# Designing a nanobody against a Streptomyces antibiotic biosynthesis monooxygenase

Target, antibiotic biosynthesis monooxygenase from Streptomyces: MTRLTGLRRPDAGITLISRWGTGTPERTRAAADALLEQWSAADAPAILLATHVFTDVDGSGLLIHGQWTSAEEHQAFVRDGRAARVGRIDARVPGIERSGLSRTHPYRGVVLDADGEAGVFAVACHETDGAPGGARAWADARVDALRDGAPTGLLAAHLHLDADDRRVVEISEWADGAEGETPARLAGLPLTRYRFYGSADR

Starting nanobody, numbered sequentially rather than by an antibody scheme: EVQLVESGGGLVQPGGSLTLSCAASGFTVSNFILAWYRQAPGKKRELVAYIDDTGSPIYMKSVKGRFTISRDNAKNSVYLQMNSLRAEDTAVYYCAAYDLASGGKYWGQGTLVTVSS

Here is the predicted structure of the unmutated complex.
Amino acid sequence: MTRLTGLRRPDAGITLISRWGTGTPERTRAAADALLEQWSAADAPAILLATHVFTDVDGSGLLIHGQWTSAEEHQAFVRDGRAARVGRIDARVPGIERSGLSRTHPYRGVVLDADGEAGVFAVACHETDGAPGGARAWADARVDALRDGAPTGLLAAHLHLDADDRRVVEISEWADGAEGETPARLAGLPLTRYRFYGSADR
Amino acid sequence: EVQLVESGGGLVQPGGSLTLSCAASGFTVSNFILAWYRQAPGKKRELVAYIDDTGSPIYMKSVKGRFTISRDNAKNSVYLQMNSLRAEDTAVYYCAAYDLASGGKYWGQGTLVTVSS
């Protein structure tokens, strides 16, 4: 068991949070292995500073948290290099569905228990109406509320703001309780539950 | 005006130790990520270690186990204790402060560390 560290690298210019749908636990593990193999290779793009991979508890897909040097350099990689590298993953695991991508920056976090073991990692998304500063204001209130009275089992929360200030993506660390149950919702937001699979970082 | 000022650099033999200090003025560091970067001759500036607003330190692979980052918010400062120094640690070391709320970064001017016999 390990705790998430390094989700807020100050040298990252953009953080991409995405989901790959695979449909089965076996395909999910194979896709996670193939992705980590590609991103940890000696010829992996230097502009990828870190990637963290999570597999959902239903075994139907994975979440990828990627920290890149800049949005501009990532866009160049998408034009010039991504297709070949991802194509090697797709050859190994055909039919991966890629249906969600958030372009974010790390924001505030809260650590409620630094020493506990995390068994489950949960993702919540909050959409705002797009008013300037609204996602930031919501995130500030969220952090304050968690500091004032966190739910039992919550160890930490790491908030990310979408580049357009319309969305907050929260990744939280939860103790693996006696029943192994992380709540399905936190403060009115549905939680998607994951286990940590692996990381590659520079 | 906003400033970060590094100190503590110098010449040291392999296996030796140095402590770098960075004092901030013109802003309060308590809500910032504080970091040390380095730039070796002919190379890009690279992250070495950082410490977030909760006090959690993170180290890059090349320095983990040898370097310790710490912060003292009362002194508006961040430190880098460097032990077991190697020739490849020779670089200009920069202090940086990253404001998560604005995305802004402040940089110091750098302090030279030379590891040589």
């Amino acid at each position: 068991m390990t705790r998430l560290t390094g989700l807020r690298r100050p040298d990252a210019g953009i953080t991409l949070i995405s989901r790959w749908g695979t449909g089965t636990p076996e395909r999910t593990r194979a896709a996670a292995d193939a992705l980590l193999e590609q991103w940890s290779a000696a010829d992996a793009p230097a502009i990828l500073l870190a990637t963290h991979v999570f597999t959902d508890v239903d075994g139907s897909g994975l979440l990828i948290h990627g920290q890149w040097t800049s949005a501009e350099e990532h866009q160049a990689f998408v034009r010039d290099g991504r297709a070949a590298r991802v194509g090697r993953i797709d050859a190994r695991v055909p039919g991966i569905e890629r249906s969600g991508l958030s372009r974010t920056h790390p924001y505030r976090g809260v650590v409620l228990d630094a020493d506990g073991e995390a068994g489950v990692f949960a993702v919540a998304c909050h959409e705002t109406d797009g008013a300037p500063g609204g996602a930031r204001a919501w995130a500030d209130a969220r952090v304050d509320a968690l500091r004032d009275g966190a739910p039992t089992g919550l160890l930490a929360a790491h908030l990310h703001l979408d580049a357009d200030d319309r969305r907050v993506v929260e990744i939280s660390e939860w103790a693996d309780g006696a029943e192994g149950e992380t709540p399905a919702r936190l403060a009115g937001l549905p939680l998607t539950r994951y286990r940590f699979y692996g990381s590659a970082d520079r | 005006e906003v400033q970060l000022v590094e100190s503590g650099g110098g010449l040291v033999q392999p296996g030796g130790s140095l402590t770098l200090s960075c004092a901030a003025s013109g802003f309060t560091v308590s809500n910032f990520i504080l970091a040390w970067y380095r730039q070796a001759p002919g190379k890009k500036r690279e992250l070495v270690a950082y410490i977030d607003d909760t006090g959690s330190p993170i180290y890059m692979k090349s320095v983990k186990g040898r370097f310790t980052i710490s912060r003292d918010n009362a002194k508006n400062s961040v430190y880098l204790q460097m032990n077991s120094l190697r020739a490849e640690d020779t670089a200009v070391y920069y202090c940086a402060a990253y404001d998560l709320a604005s995305g802004g970064k402040y940089w110091g001017q750098g302090t030279l560390v030379t590891v040589s016999s």

All the structures and binding outcomes here are computer predictions, not measurements.

1. The first change is I58H in CDR2, where the isoleucine rests against target loop residues T5 and G6. With I58H, the binder is predicted to hold the target more firmly, and this design becomes the reference for comparison. Histidine keeps the packing and adds hydrogen bonds to the backbone of both residues and to the T5 side chain. Binder Y50 and D53 also gain hydrogen bonds to the target backbone, though binder M60 loses touch with target R9. A polar ring probably suits this loop because it can both pack and hydrogen-bond.

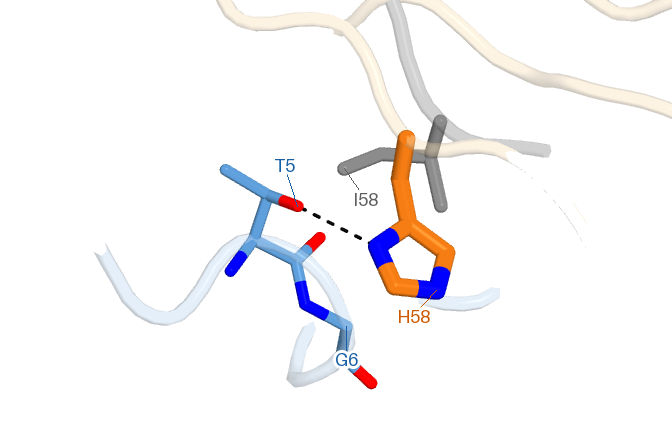
I58H beside target T5 and G6, with the old side chain in gray, the new one in orange and target residues in blue. Here and below, any dashes link polar atoms that lie close in one sampled model; the text counts only contacts that most of the models share.

2. This round pairs Y50D in CDR2 with Y98I in CDR3. Y50 lies along target R8, R9 and P10 and hydrogen-bonds to the backbone of T5, R8 and R9, while Y98 leans on target P10. Once both changes are introduced, the binder becomes a much weaker one in the prediction, and the reference stays. The variant cannot be placed reliably on the target. Removing aromatic cover from the loop is a plausible cause, but the two changes cannot be separated.

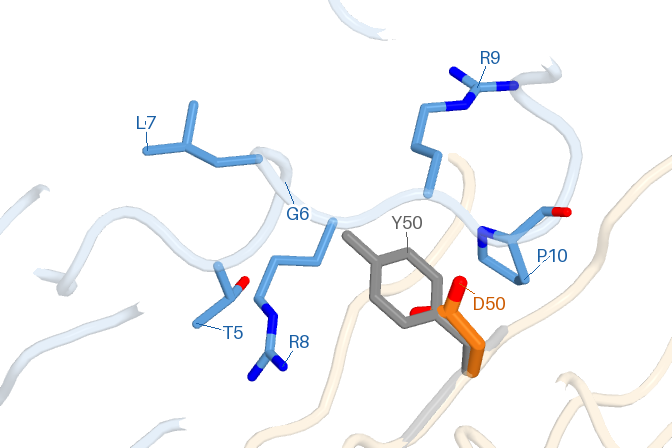
Y50D laid onto the reference pose, with target residues T5 through P10.

3. Next come D52G and H58N, both in CDR2. D52 packs against target R8 and forms a salt bridge with it, and H58 holds target T5 and G6. The modelled variant looks like a far worse binder than the reference and is dropped. Glycine makes no lasting contact, while asparagine keeps its interactions with T5 but lets go of G6. Binder Y50 trades its backbone hydrogen bond at target R8 for one at G6. The lost salt bridge and the lost ring could both contribute.

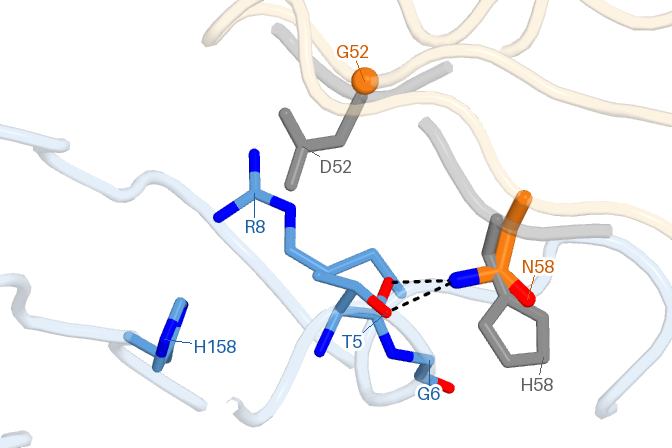
H58N and D52G, with target T5, G6, R8 and H158.

4. Here N31W in CDR1 accompanies Y50E. N31 only grazes target R108, whereas Y50 runs along the target loop from T5 to P10. With these changes, the binder's predicted hold on the target loosens sharply, and neither is kept. No dependable pose emerges, so the tryptophan's effect is unknown. As in round 2, an acid replaces the tyrosine, and a carboxylate is probably a poor substitute for a broad ring with a hydrogen-bond donor at its tip.

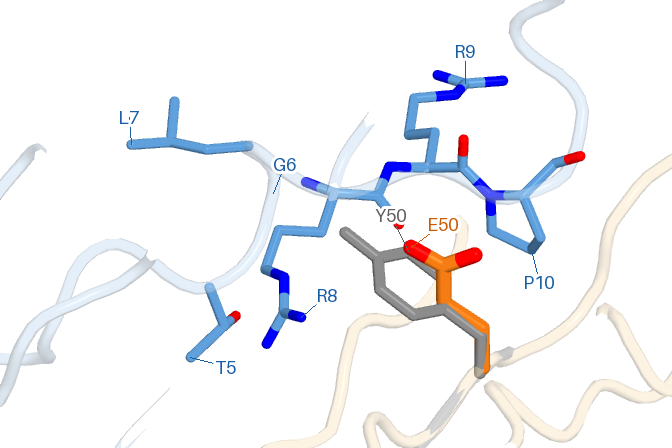
Y50E superimposed on the reference pose, with target residues T5 through P10.

5. Two CDR3 changes follow, A101S and G104D. A101 hydrogen-bonds through its backbone to R136 on a target helix, and G104 has no consistent partner. With this pair, the binder is expected to hold the target more firmly, so both join H58 in the reference. S101 keeps the same backbone bond, D104 still makes no stable contact, and framework residue M60 regains its packing against target R9. The contacts do little to explain the gain, and neither change can be credited alone.

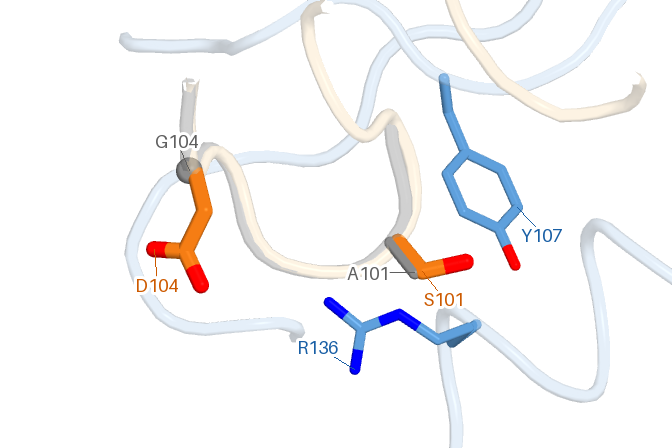
A101S and G104D, with target Y107 and R136.

6. Y50V now alters just the tyrosine that covers target R8, R9 and P10 and bonds to the loop's backbone. Once Y50V is introduced, the computed binding becomes far weaker, and the tyrosine stays. The variant settles into no trustworthy pose. This single change shows that position 50 matters in its own right. Valine is hydrophobic, but presumably cannot replace the tyrosine's flat surface and hydrogen bonding.

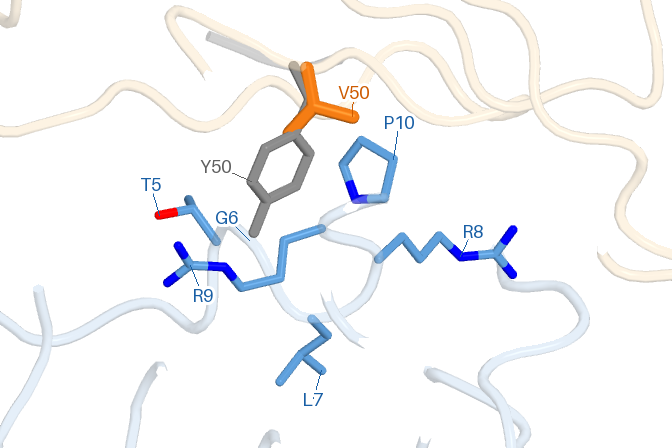
Y50V, with target residues T5 through P10.

7. I33Q changes a CDR1 residue that sits against target P10. The I33Q variant looks, by prediction, like a much worse binder than the reference and is set aside. Glutamine actually touches more of the target, packing against R8 and P10 and hydrogen-bonding to the R8 backbone. However, binder Y50 loses its backbone bonds to target T5 and R8, and binder Y37 comes away from target D11. The amide may compete with Y50 for the loop, so that a new bond comes at the expense of better ones.

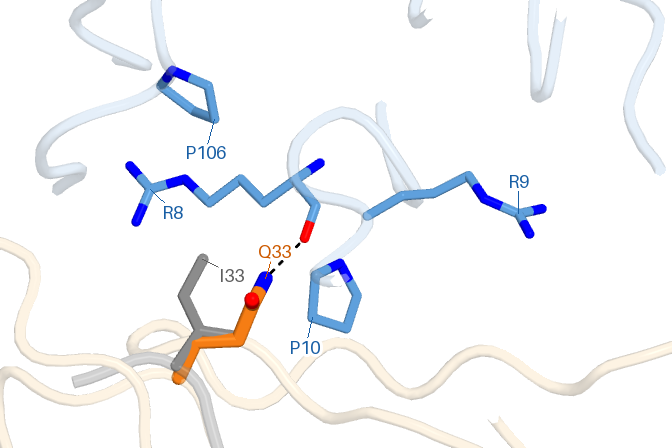
I33Q, with target R8, R9, P10 and P106.

8. L100I swaps isomers in CDR3, where the leucine lies against target strand residues P106 and Y107. With L100I, the modelled hold on the target loosens, and leucine is retained. Isoleucine reaches only Y107. Elsewhere, binder D53 and P57 lose their hydrogen bonds to target G109 and T5, respectively, and binder Y98 leaves target P10. Branching closer to the backbone probably fits the strand less well and shifts the binder.

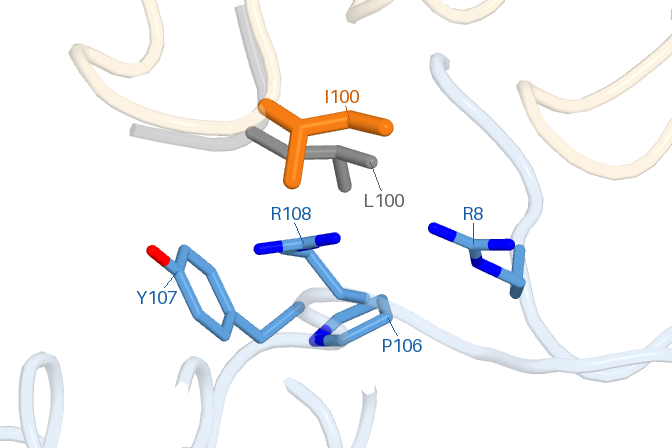
L100I, with target R8, P106, Y107 and R108.

9. D52N puts an amide in place of the carboxylate that pairs with target R8. With D52N, the binder is predicted to hold the target far less firmly, so D52 remains. Asparagine still packs against R8 but forms no salt bridge, and binder Y50, P57 and H58 each lose hydrogen bonding to the target loop. Because the side chain's shape hardly changes, the negative charge seems to be what counts, which also fits the glycine result in round 3.

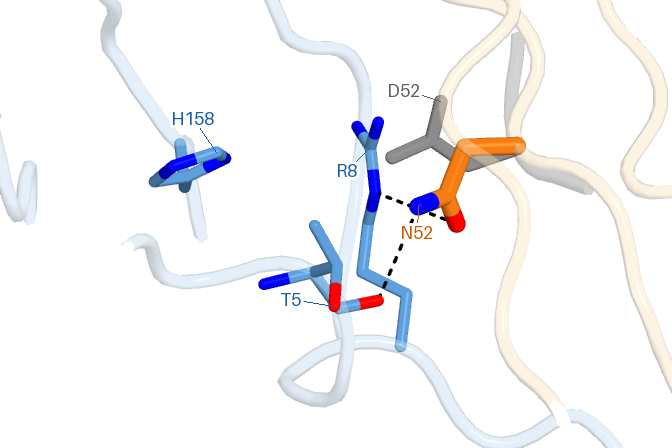
D52N, with target T5, R8 and H158.

10. This round combines Y50A with P57E in CDR2. Y50 spans target R8 to P10, and the backbone of P57 hydrogen-bonds to target T5. Once the pair is introduced, the design is expected to be a weaker binder, and it is not carried forward. Alanine touches only P10, and glutamate merely brushes T5 and G6. Binder I33 picks up target R8 and binder H58 picks up R9, while Y37 loses target D11 and D53 and T54 lose target G109. The neighbours may partly make up for the missing ring, though it is unclear why this pair costs less than valine alone.

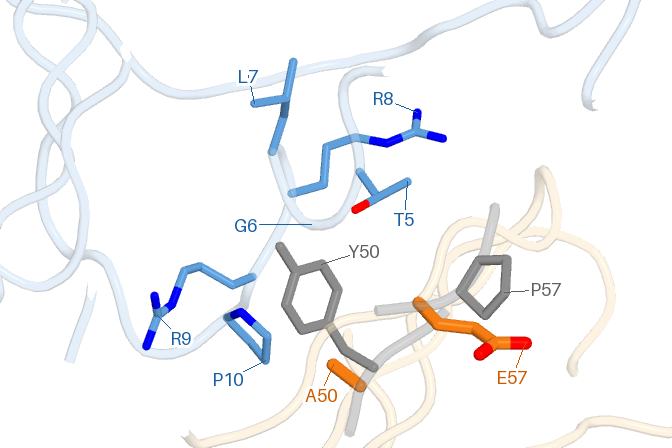
Y50A and P57E, with target residues T5 through P10.

11. H58I and S101A restore two starting residues while leaving D104 in place. H58 packs and hydrogen-bonds at target T5 and G6, and the S101 backbone bonds to target R136. The computed variant looks like a worse binder than the reference, which stands. Alanine keeps the R136 bond, but isoleucine offers only packing, and the hydrogen bonds that binder Y50 and D53 gained in round 1 disappear. Taken with that round, this points to position 58, although a contribution from 101 cannot be excluded.

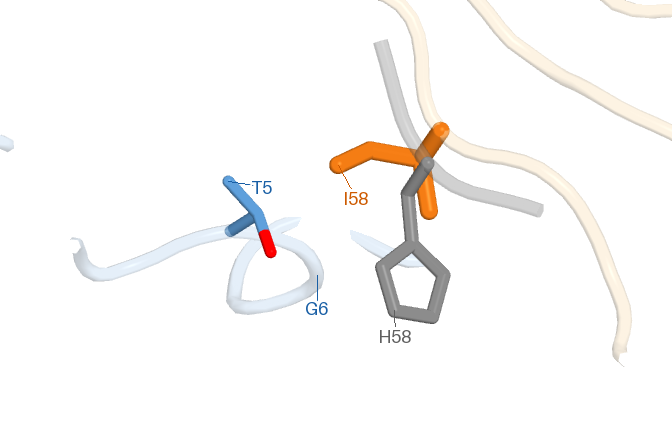
H58I, with target T5 and G6.

12. D53N changes the CDR2 aspartate that forms a salt bridge with target R8 and hydrogen-bonds to the backbone of target G109. With D53N, the predicted hold on the target loosens greatly, and the change is discarded. There is no reliable pose from which to read new contacts. By analogy with position 52, the likely cause is the loss of charge beside R8, suggesting that one acid there is not enough.

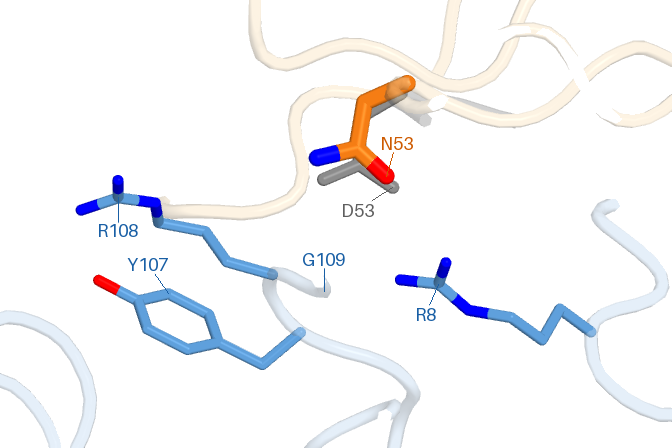
D53N laid onto the reference pose, with target R8, Y107, R108 and G109.

13. D53E replaces the same aspartate, which links R8 on the target loop with G109 on the strand. With D53E, the binder is computed to hold the target more firmly, and E53 enters the reference. Glutamate keeps both the salt bridge and the G109 hydrogen bond, while binder P57 loses its backbone bond to target T5. No new contact accounts for the gain. The extra methylene may let the same charge meet its partners with better geometry.

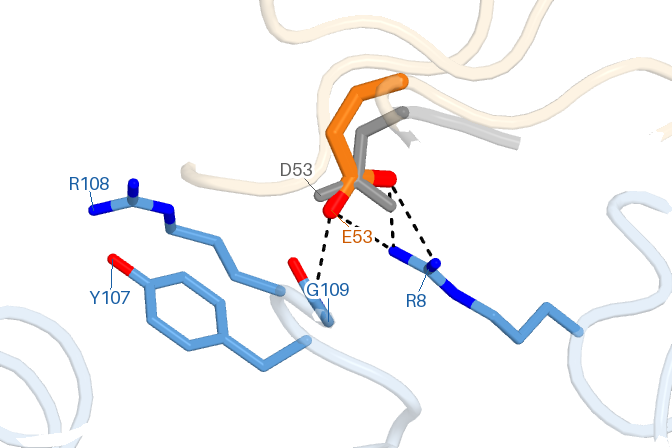
D53E, with target R8, Y107, R108 and G109.

14. T54A shortens the neighbouring CDR2 residue, which nestles against target G109 and V111. Once T54A is introduced, the predicted binding becomes much weaker, and threonine is kept. Alanine has no persistent contact with the target. Binder E53 also loses its bond to G109, D52 its packing against target R8, and H58 its bond to the side chain of target T5. The threonine's small patch of packing probably steadies much of CDR2.

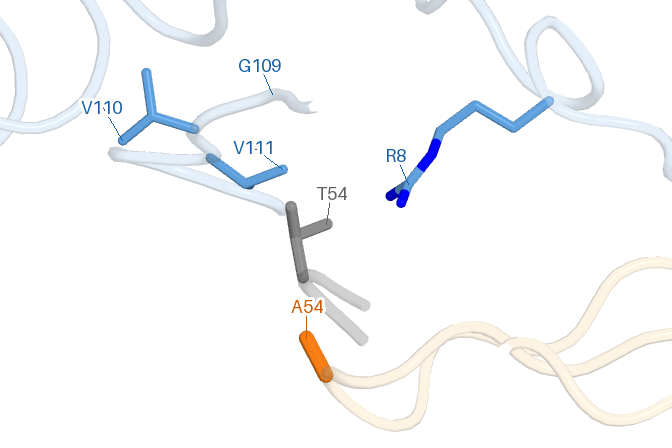
T54A, with target R8, G109, V110 and V111.

15. H58S places a small hydroxyl side chain where histidine packs against and hydrogen-bonds to target T5 and G6. The H58S variant is predicted to be a worse binder than the reference, so histidine stays. Serine only skims those residues, and binder Y98 loses contact with target P10. Polarity alone appears insufficient: serine lacks the reach, asparagine engaged only T5, and isoleucine packed without hydrogen bonding.

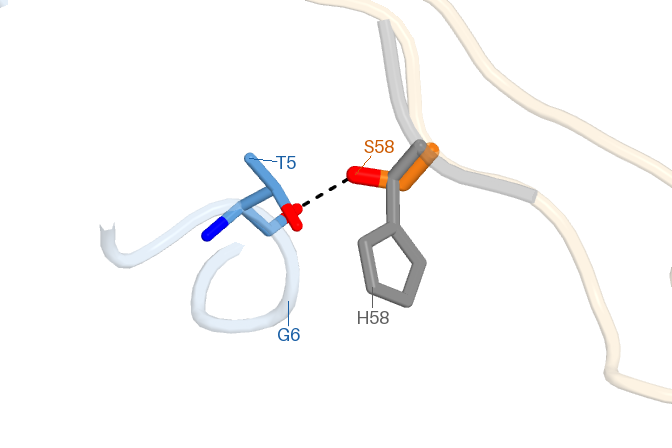
H58S, with target T5 and G6.

16. D52Y puts an aromatic ring where the aspartate packs and pairs with target R8. With D52Y, the binder's modelled hold on the target loosens markedly, and the reference is unchanged. No convincing pose is found. Tyrosine may crowd the site, but what it shares with the glycine and asparagine tried here is the absence of negative charge, which is the simpler explanation.

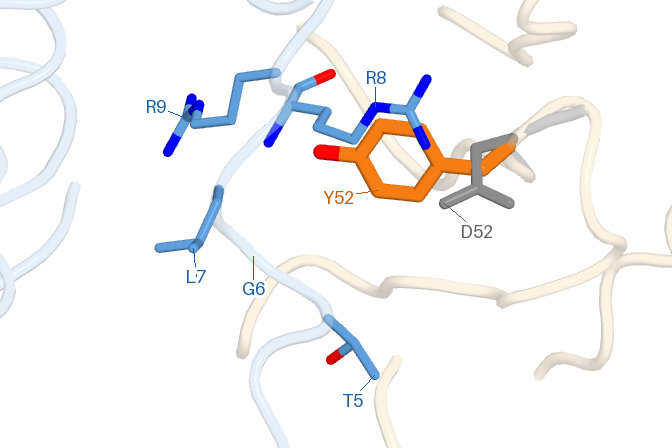
D52Y superimposed on the reference pose, with target residues T5 through R9.

The best design overall comes from round 13 and carries D53E, I58H, A101S and G104D. It is predicted to bind far better than the starting nanobody, and its interface is modelled with confidence.

Final sequence: EVQLVESGGGLVQPGGSLTLSCAASGFTVSNFILAWYRQAPGKKRELVAYIDETGSPHYMKSVKGRFTISRDNAKNSVYLQMNSLRAEDTAVYYCAAYDLSSGDKYWGQGTLVTVSS

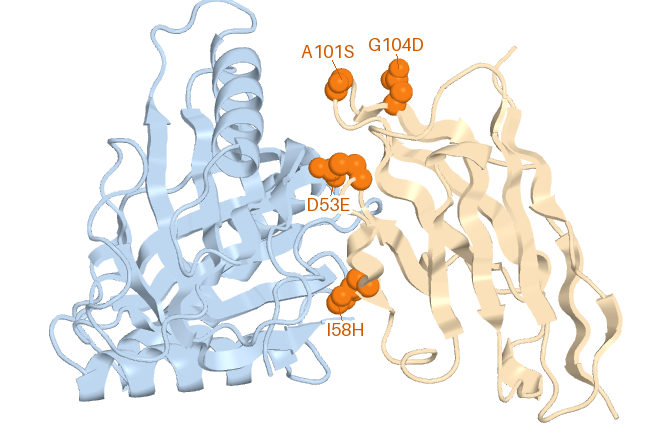
The whole final complex, with the target in pale blue, the binder in pale orange and the side chains that differ from the start as orange spheres.

For this target, the predictions favor a binder whose CDR2 grips the loop from T5 to D11 and reaches across to the strand from P106 to V111. They favor acids at both binder positions 52 and 53 to pair with target R8, with aspartate at 52 and preferably glutamate at 53. Binder position 50 does best with a tyrosine that covers target R8 to P10 and bonds to the loop's backbone, and position 58 with a histidine that both packs and hydrogen-bonds at target T5 and G6.

Around that core, the preference is for well-fitted packing: binder T54 against target G109 and V111, binder L100 against target Y107, and a nonpolar binder I33 against target P10. Binder S101 and D104 are favored as a pair, for reasons that remain unclear. The predictions argue against neutralizing either acid beside target R8, removing the ring at binder position 50, shrinking 54 or 58, moving the branch at 100, or putting an amide at 33, where a new hydrogen bond comes with the loss of established ones.